Mutations in a minibinder against Pseudomonas hemerythrin

Target, Pseudomonas hemerythrin: MTAFNPWQEQGLHGRAVIEAQRCWLGQLAEALSARLQQDCSQPAIGECLERLMSGLLQSLVSEEEAYLELGQPADAAHVDAHNQLCMDVLELIKRHERGEPVGLQLLQLLQGWLERHCAQSDRLALH

Starting minibinder: SLEELLEKIENKYEDEQLKKILRKLARLANFAKGHPGDETDIKIMAKIMVKVYKNFKGPDAEFSEEQAAEPFKEVLVEVKNQ

All structures and binding effects described here are computed predictions, not measurements.

The first mutant combines L28Y and I44M. Binder L28, on helix 2, rests against target N83 and C86, while I44, on helix 3, meets target L90, I93, K94 and E97. The pair is expected to hurt. No reliable complex emerges, so crowding by the larger tyrosine is only a guess.

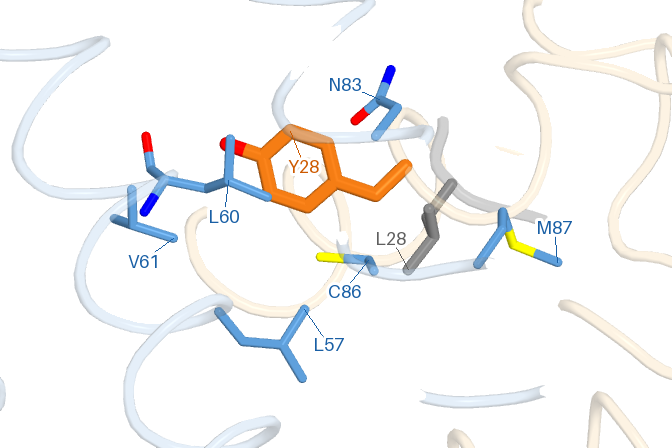
L28Y overlaid on the earlier pose near target N83, C86 and M87, with the old side chain gray, the new one orange and target residues blue. Throughout, dashed lines are the polar contacts of just the one model drawn; the discussion ignores those that don't recur across predictions.

Next come I21L and R27I on helix 2, where I21 has no steady partner and R27 only grazes target E64. Predicted binding is essentially unchanged, and the start remains the running best. L21 reaches target Q58 and I27 finds no lasting contact, suggesting that the arginine contributes little here.

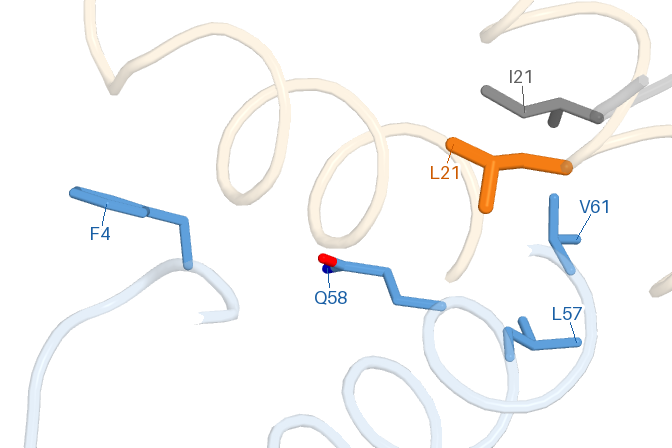
I21L beside target L57, Q58 and V61.

K20I and M49F replace a lysine salt-bridged to target E65 and a methionine lying against target L57. The prediction hardly moves, and neither is kept. I20 touches target V61 and E65, while F49 makes no steady contact. Nonpolar packing may compensate for the missing salt bridge.

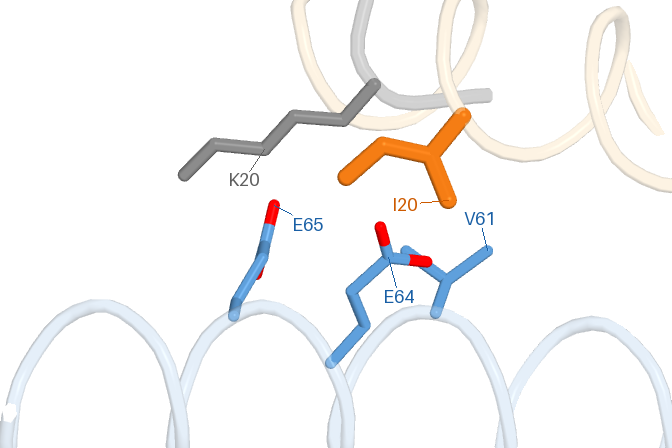
K20I with target V61, E64 and E65.

I44M and I48T alter two helix 3 isoleucines, the first beside target L90 and I93, the second against target M53. The result is a predicted loss, with no dependable pose to explain it. Both mutants containing I44M fare poorly, which casts suspicion on it, though neither isolates it.

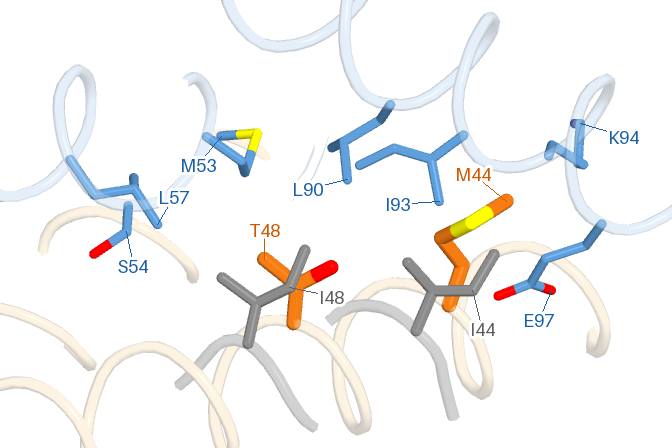
I44M and I48T among target M53, L57, L90 and I93.

I21F enlarges an unengaged binder residue, and K24T shortens a lysine that lies across target L60 and V61 and pairs with E64. Together they give a large predicted gain and become the running best. F21 contacts target V61, and T24 keeps both hydrophobic contacts without the salt bridge. A compact threonine may suit this patch better, but the pair shares the credit.

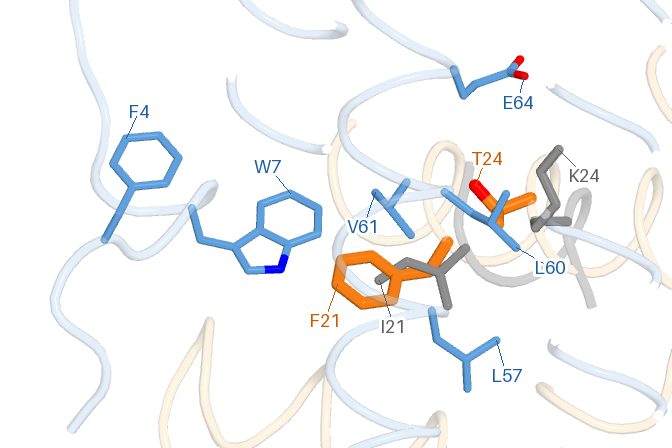
K24T and I21F facing target L60, V61 and E64.

On that background, F21L and F31H replace the rings touching target V61 and the target patch of D80, N83, Q84 and M87, respectively. A predicted loss follows. L21 now meets target F4, and H31 hydrogen-bonds to target Q84 but leaves M87. The polar bond may be a poor trade for hydrophobic packing.

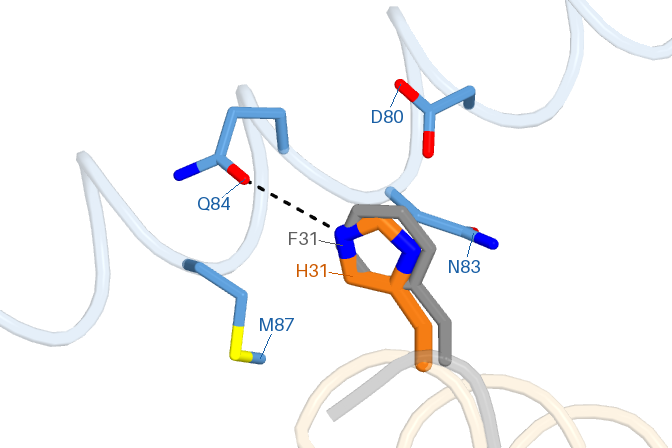
F31H against target D80, N83, Q84 and M87.

R27Y alone removes an arginine that, in the running best, forms a salt bridge with target E64. It is expected to hurt badly. The tyrosine only brushes E64, and the binder shifts, with helix 3 losing contacts to target M53, Q58 and L90. Since isoleucine was tolerated earlier, the bulky ring may matter more than the missing charge.

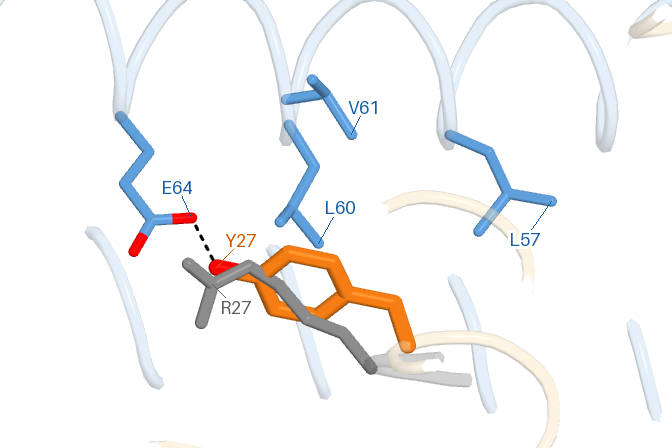
R27Y near target L60, V61 and E64, with the old binder overlaid on the new pose.

T24M lengthens the residue on target L60 and V61, while D41F replaces an aspartate that touches target L90 and pairs with K94. The predicted loss is large, and the binder cannot be placed with confidence. Crowding at binder position 24 and removal of the charge pair are both plausible causes.

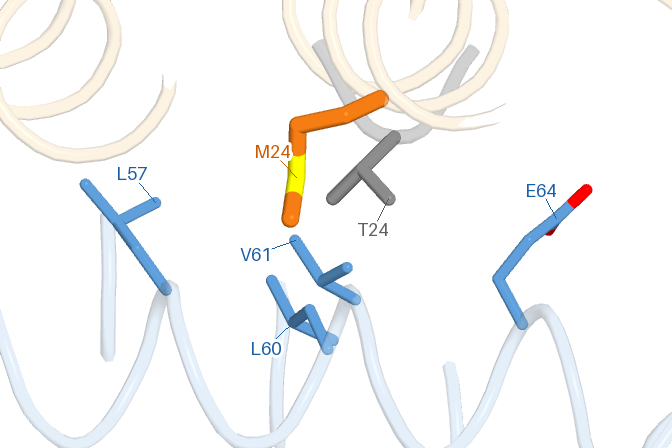
T24M overlaid on the earlier pose beside target L60, V61 and E64.

F21I and T24N change two binder residues that share target V61, with T24 also touching L60. This brings a large predicted loss. I21 scarcely reaches V61, and N24 gives it up, keeping target L60 and hydrogen-bonding to E64. Asparagine lacks threonine's methyl group and probably covers this nonpolar surface less well.

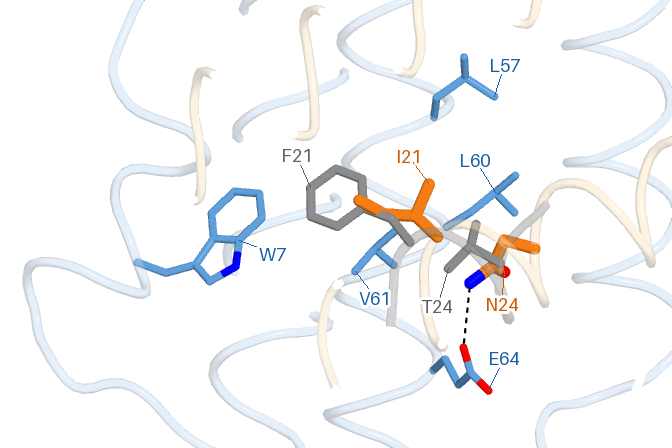
T24N and F21I around target L60, V61 and E64.

I48A trims a side chain lying on target M53, S54 and L57, and F56R replaces a ring with no steady partner in the running best. The pair is expected to help, and both are carried forward. R56 forms a salt bridge with target E65, while A48 only skims M53 and L57. The new charge pair is an attractive explanation, although alanine might also let helix 3 settle more comfortably.

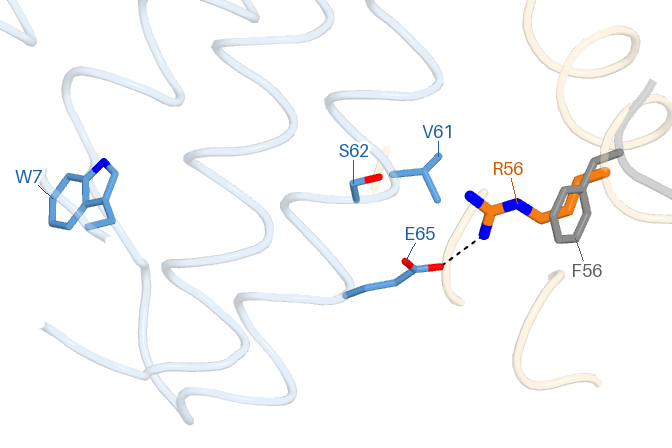
F56R near target V61, S62 and E65.

M45L exchanges the binder methionine resting on target M53 for a branched side chain. The predicted effect is neutral, so methionine stays. Leucine makes the same contact, suggesting that either hydrophobic shape will serve.

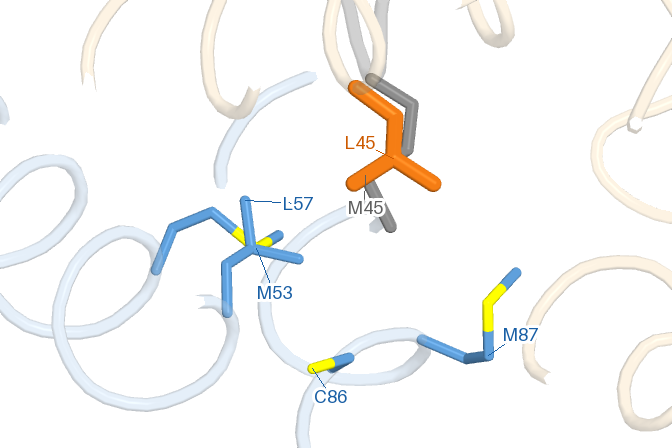
M45L with target M53, L57, C86 and M87.

F21I, now by itself, restores the starting residue in place of the ring on target V61. It yields a predicted gain and joins the running best. I21 hardly touches V61, but binder T24 gains a hydrogen bond to target E64 and binder L25 meets target L57, perhaps because helix 2 seats better. In hindsight, this points to K24T for the earlier gain and T24N for the earlier loss, although the background has since changed.

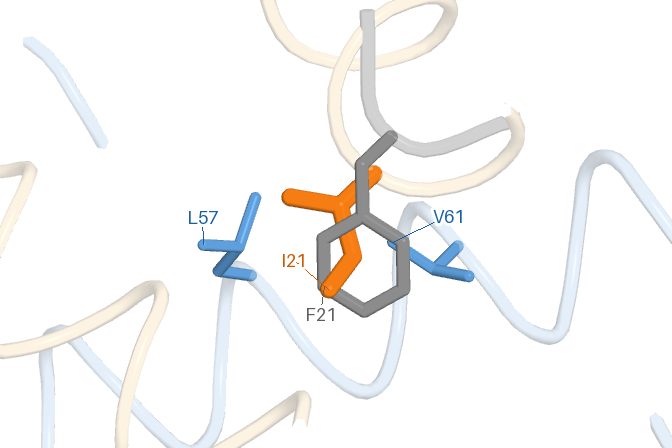
F21I next to target L57 and V61.

F31I removes the ring spanning target D80, N83, Q84 and M87, and N55E adds charge at a residue in glancing contact with target A3, Q8 and Q58. These are expected to hurt considerably. Of the ring's partners I31 retains only N83, while E55 hydrogen-bonds to Q58. Reduced coverage of the patch seems the likelier cause, though the added charge may contribute.

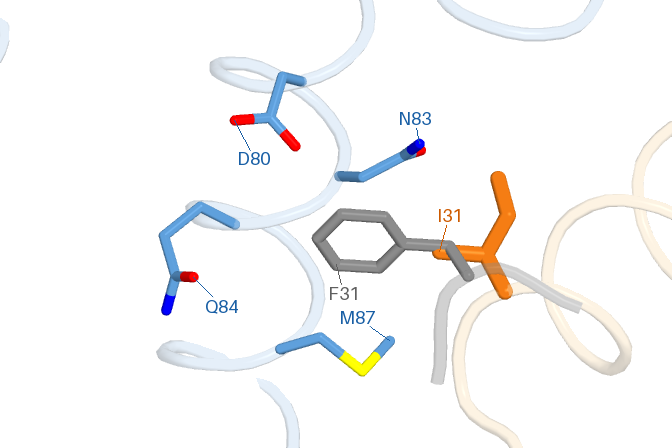
F31I beside target D80, N83, Q84 and M87.

R23K and F31Y are conservative changes to an arginine paired with target E64 and to that same ring. The outcome is a predicted loss. Y31 preserves the ring's contacts and adds a hydrogen bond to target Q84, whereas K23 loses hold of E64. The broken salt bridge may be responsible, or the hydroxyl may be costly to bury.

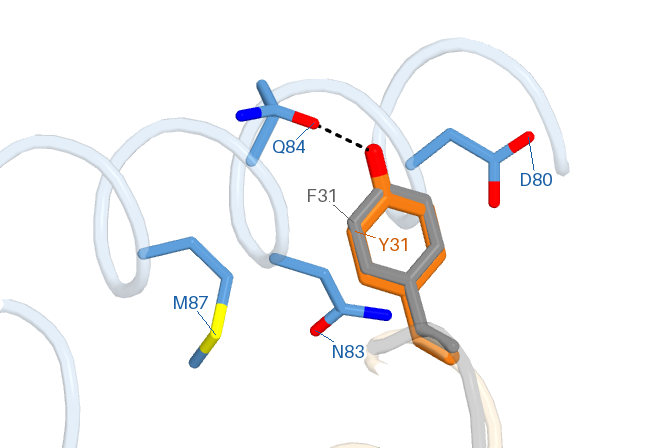
F31Y facing target D80, N83, Q84 and M87.

L28H replaces the leucine nestled against target N83, C86 and M87, and T40E changes a threonine at the fringe of target K94 and E97. A large predicted loss results. The binder shifts, H28 turns to target L60 and E64, and binder K20 and R23 lose their salt bridges. E40 touches K94 but sits near the like-charged E97, so both repulsion and a lost hydrophobic anchor may contribute.

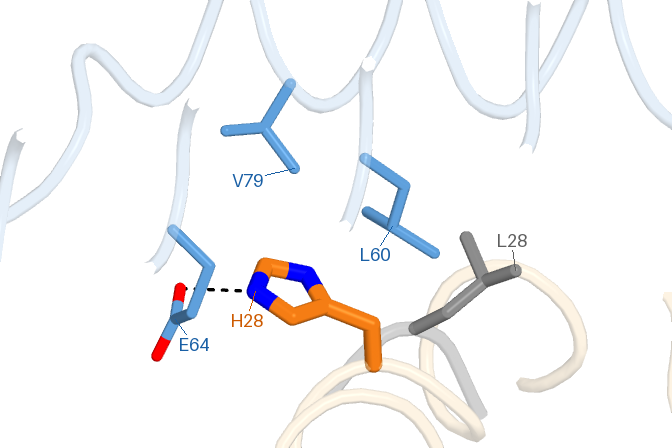
L28H near target L60, E64 and V79, with the old binder overlaid on the new pose.

M49L changes a methionine that now only grazes target L57. It is expected to hurt substantially. L49 has no steady contact, and elsewhere binder R23, V52 and R56 lose their contacts with target E64, L57 and V61, respectively. The local contacts do not explain so large an effect.

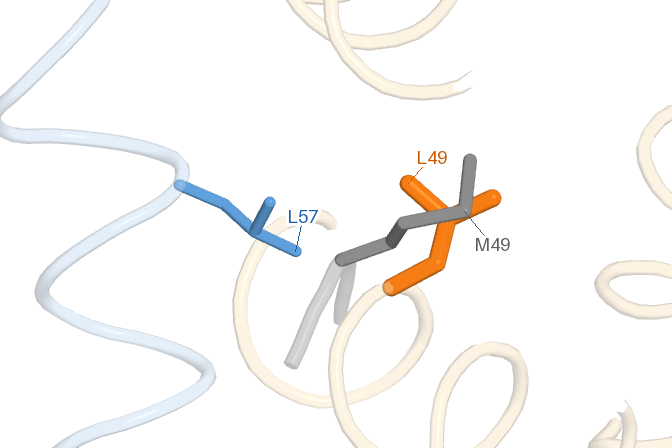
M49L alongside target L57.

R27L removes the arginine that lies along target E64 and pairs with it, while M49I revisits the methionine near target L57. Predicted binding stays about level, and neither is adopted. L27 still touches E64, and I49 brushes L57. The salt bridge from binder position 27 thus looks dispensable, and position 49 apparently does not strictly require methionine.

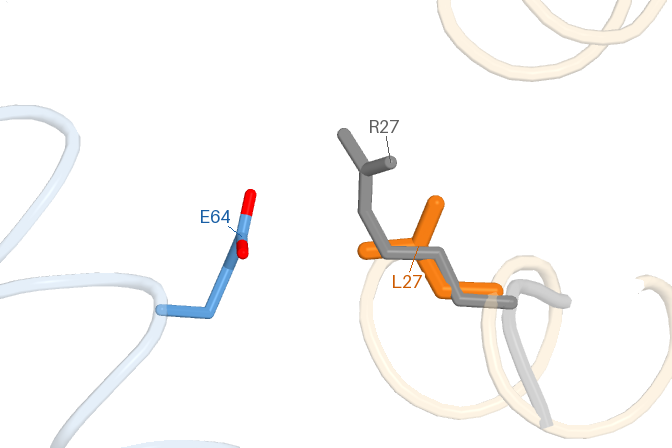
R27L alongside target E64.

K20A and R23G remove the binder's basic side chains paired with target E65 and E64, respectively. The predicted loss is large. A20 touches both glutamates and G23 barely reaches E64, but neither can form a salt bridge. Because K20I was tolerated earlier, suspicion falls more on R23G, whose glycine may also weaken the helix.

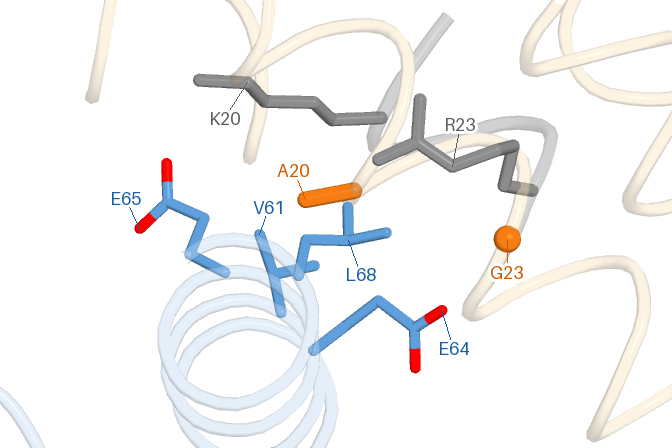
K20A and R23G opposite target V61, E64, E65 and L68.

The best design overall carries K24T, I48A and F56R, and shows a large predicted gain over the start, with a confidently modelled interface.

Final sequence: SLEELLEKIENKYEDEQLKKILRTLARLANFAKGHPGDETDIKIMAKAMVKVYKNRKGPDAEFSEEQAAEPFKEVLVEVKNQ

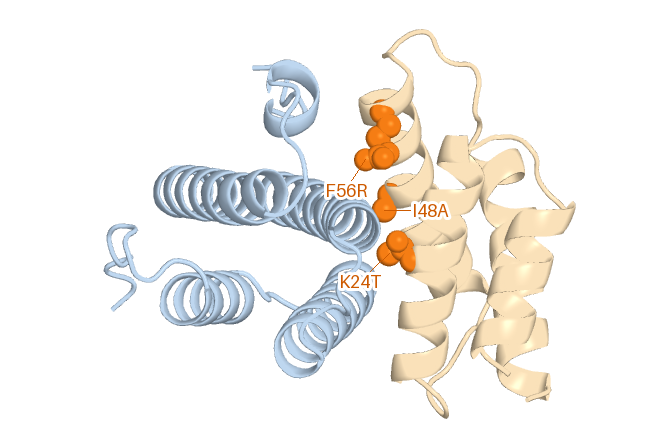
The whole final complex, with the target pale blue, the binder pale orange and the side chains of K24T, I48A and F56R as orange spheres.

The predictions favor a binder that covers this target's nonpolar helical surface and pairs with the charges around it. On helix 2, that means a compact threonine at 24 against target L60 and V61, isoleucine rather than phenylalanine at 21, leucine at 28 against target N83, C86 and M87, and phenylalanine at 31 across the patch from target D80 to M87. On helix 3, they favor isoleucine at 44 against target L90 and I93, and methionine or leucine at 45 against target M53, with alanine sufficient at 48. Around this core, binder R23 and R56 pair with target E64 and E65, and binder D41 with target K94, while the charges at binder positions 20 and 27 appear more negotiable.

The clearest things to avoid in the binder are tyrosine at 27 and leucine at 49, each a large predicted loss alone. Less certainly, because they come from paired mutations, the predictions also disfavor methionine or asparagine at 24, histidine or tyrosine at 28, an acid at 40 near target E97, and replacement of binder R23, F31, D41 or I44.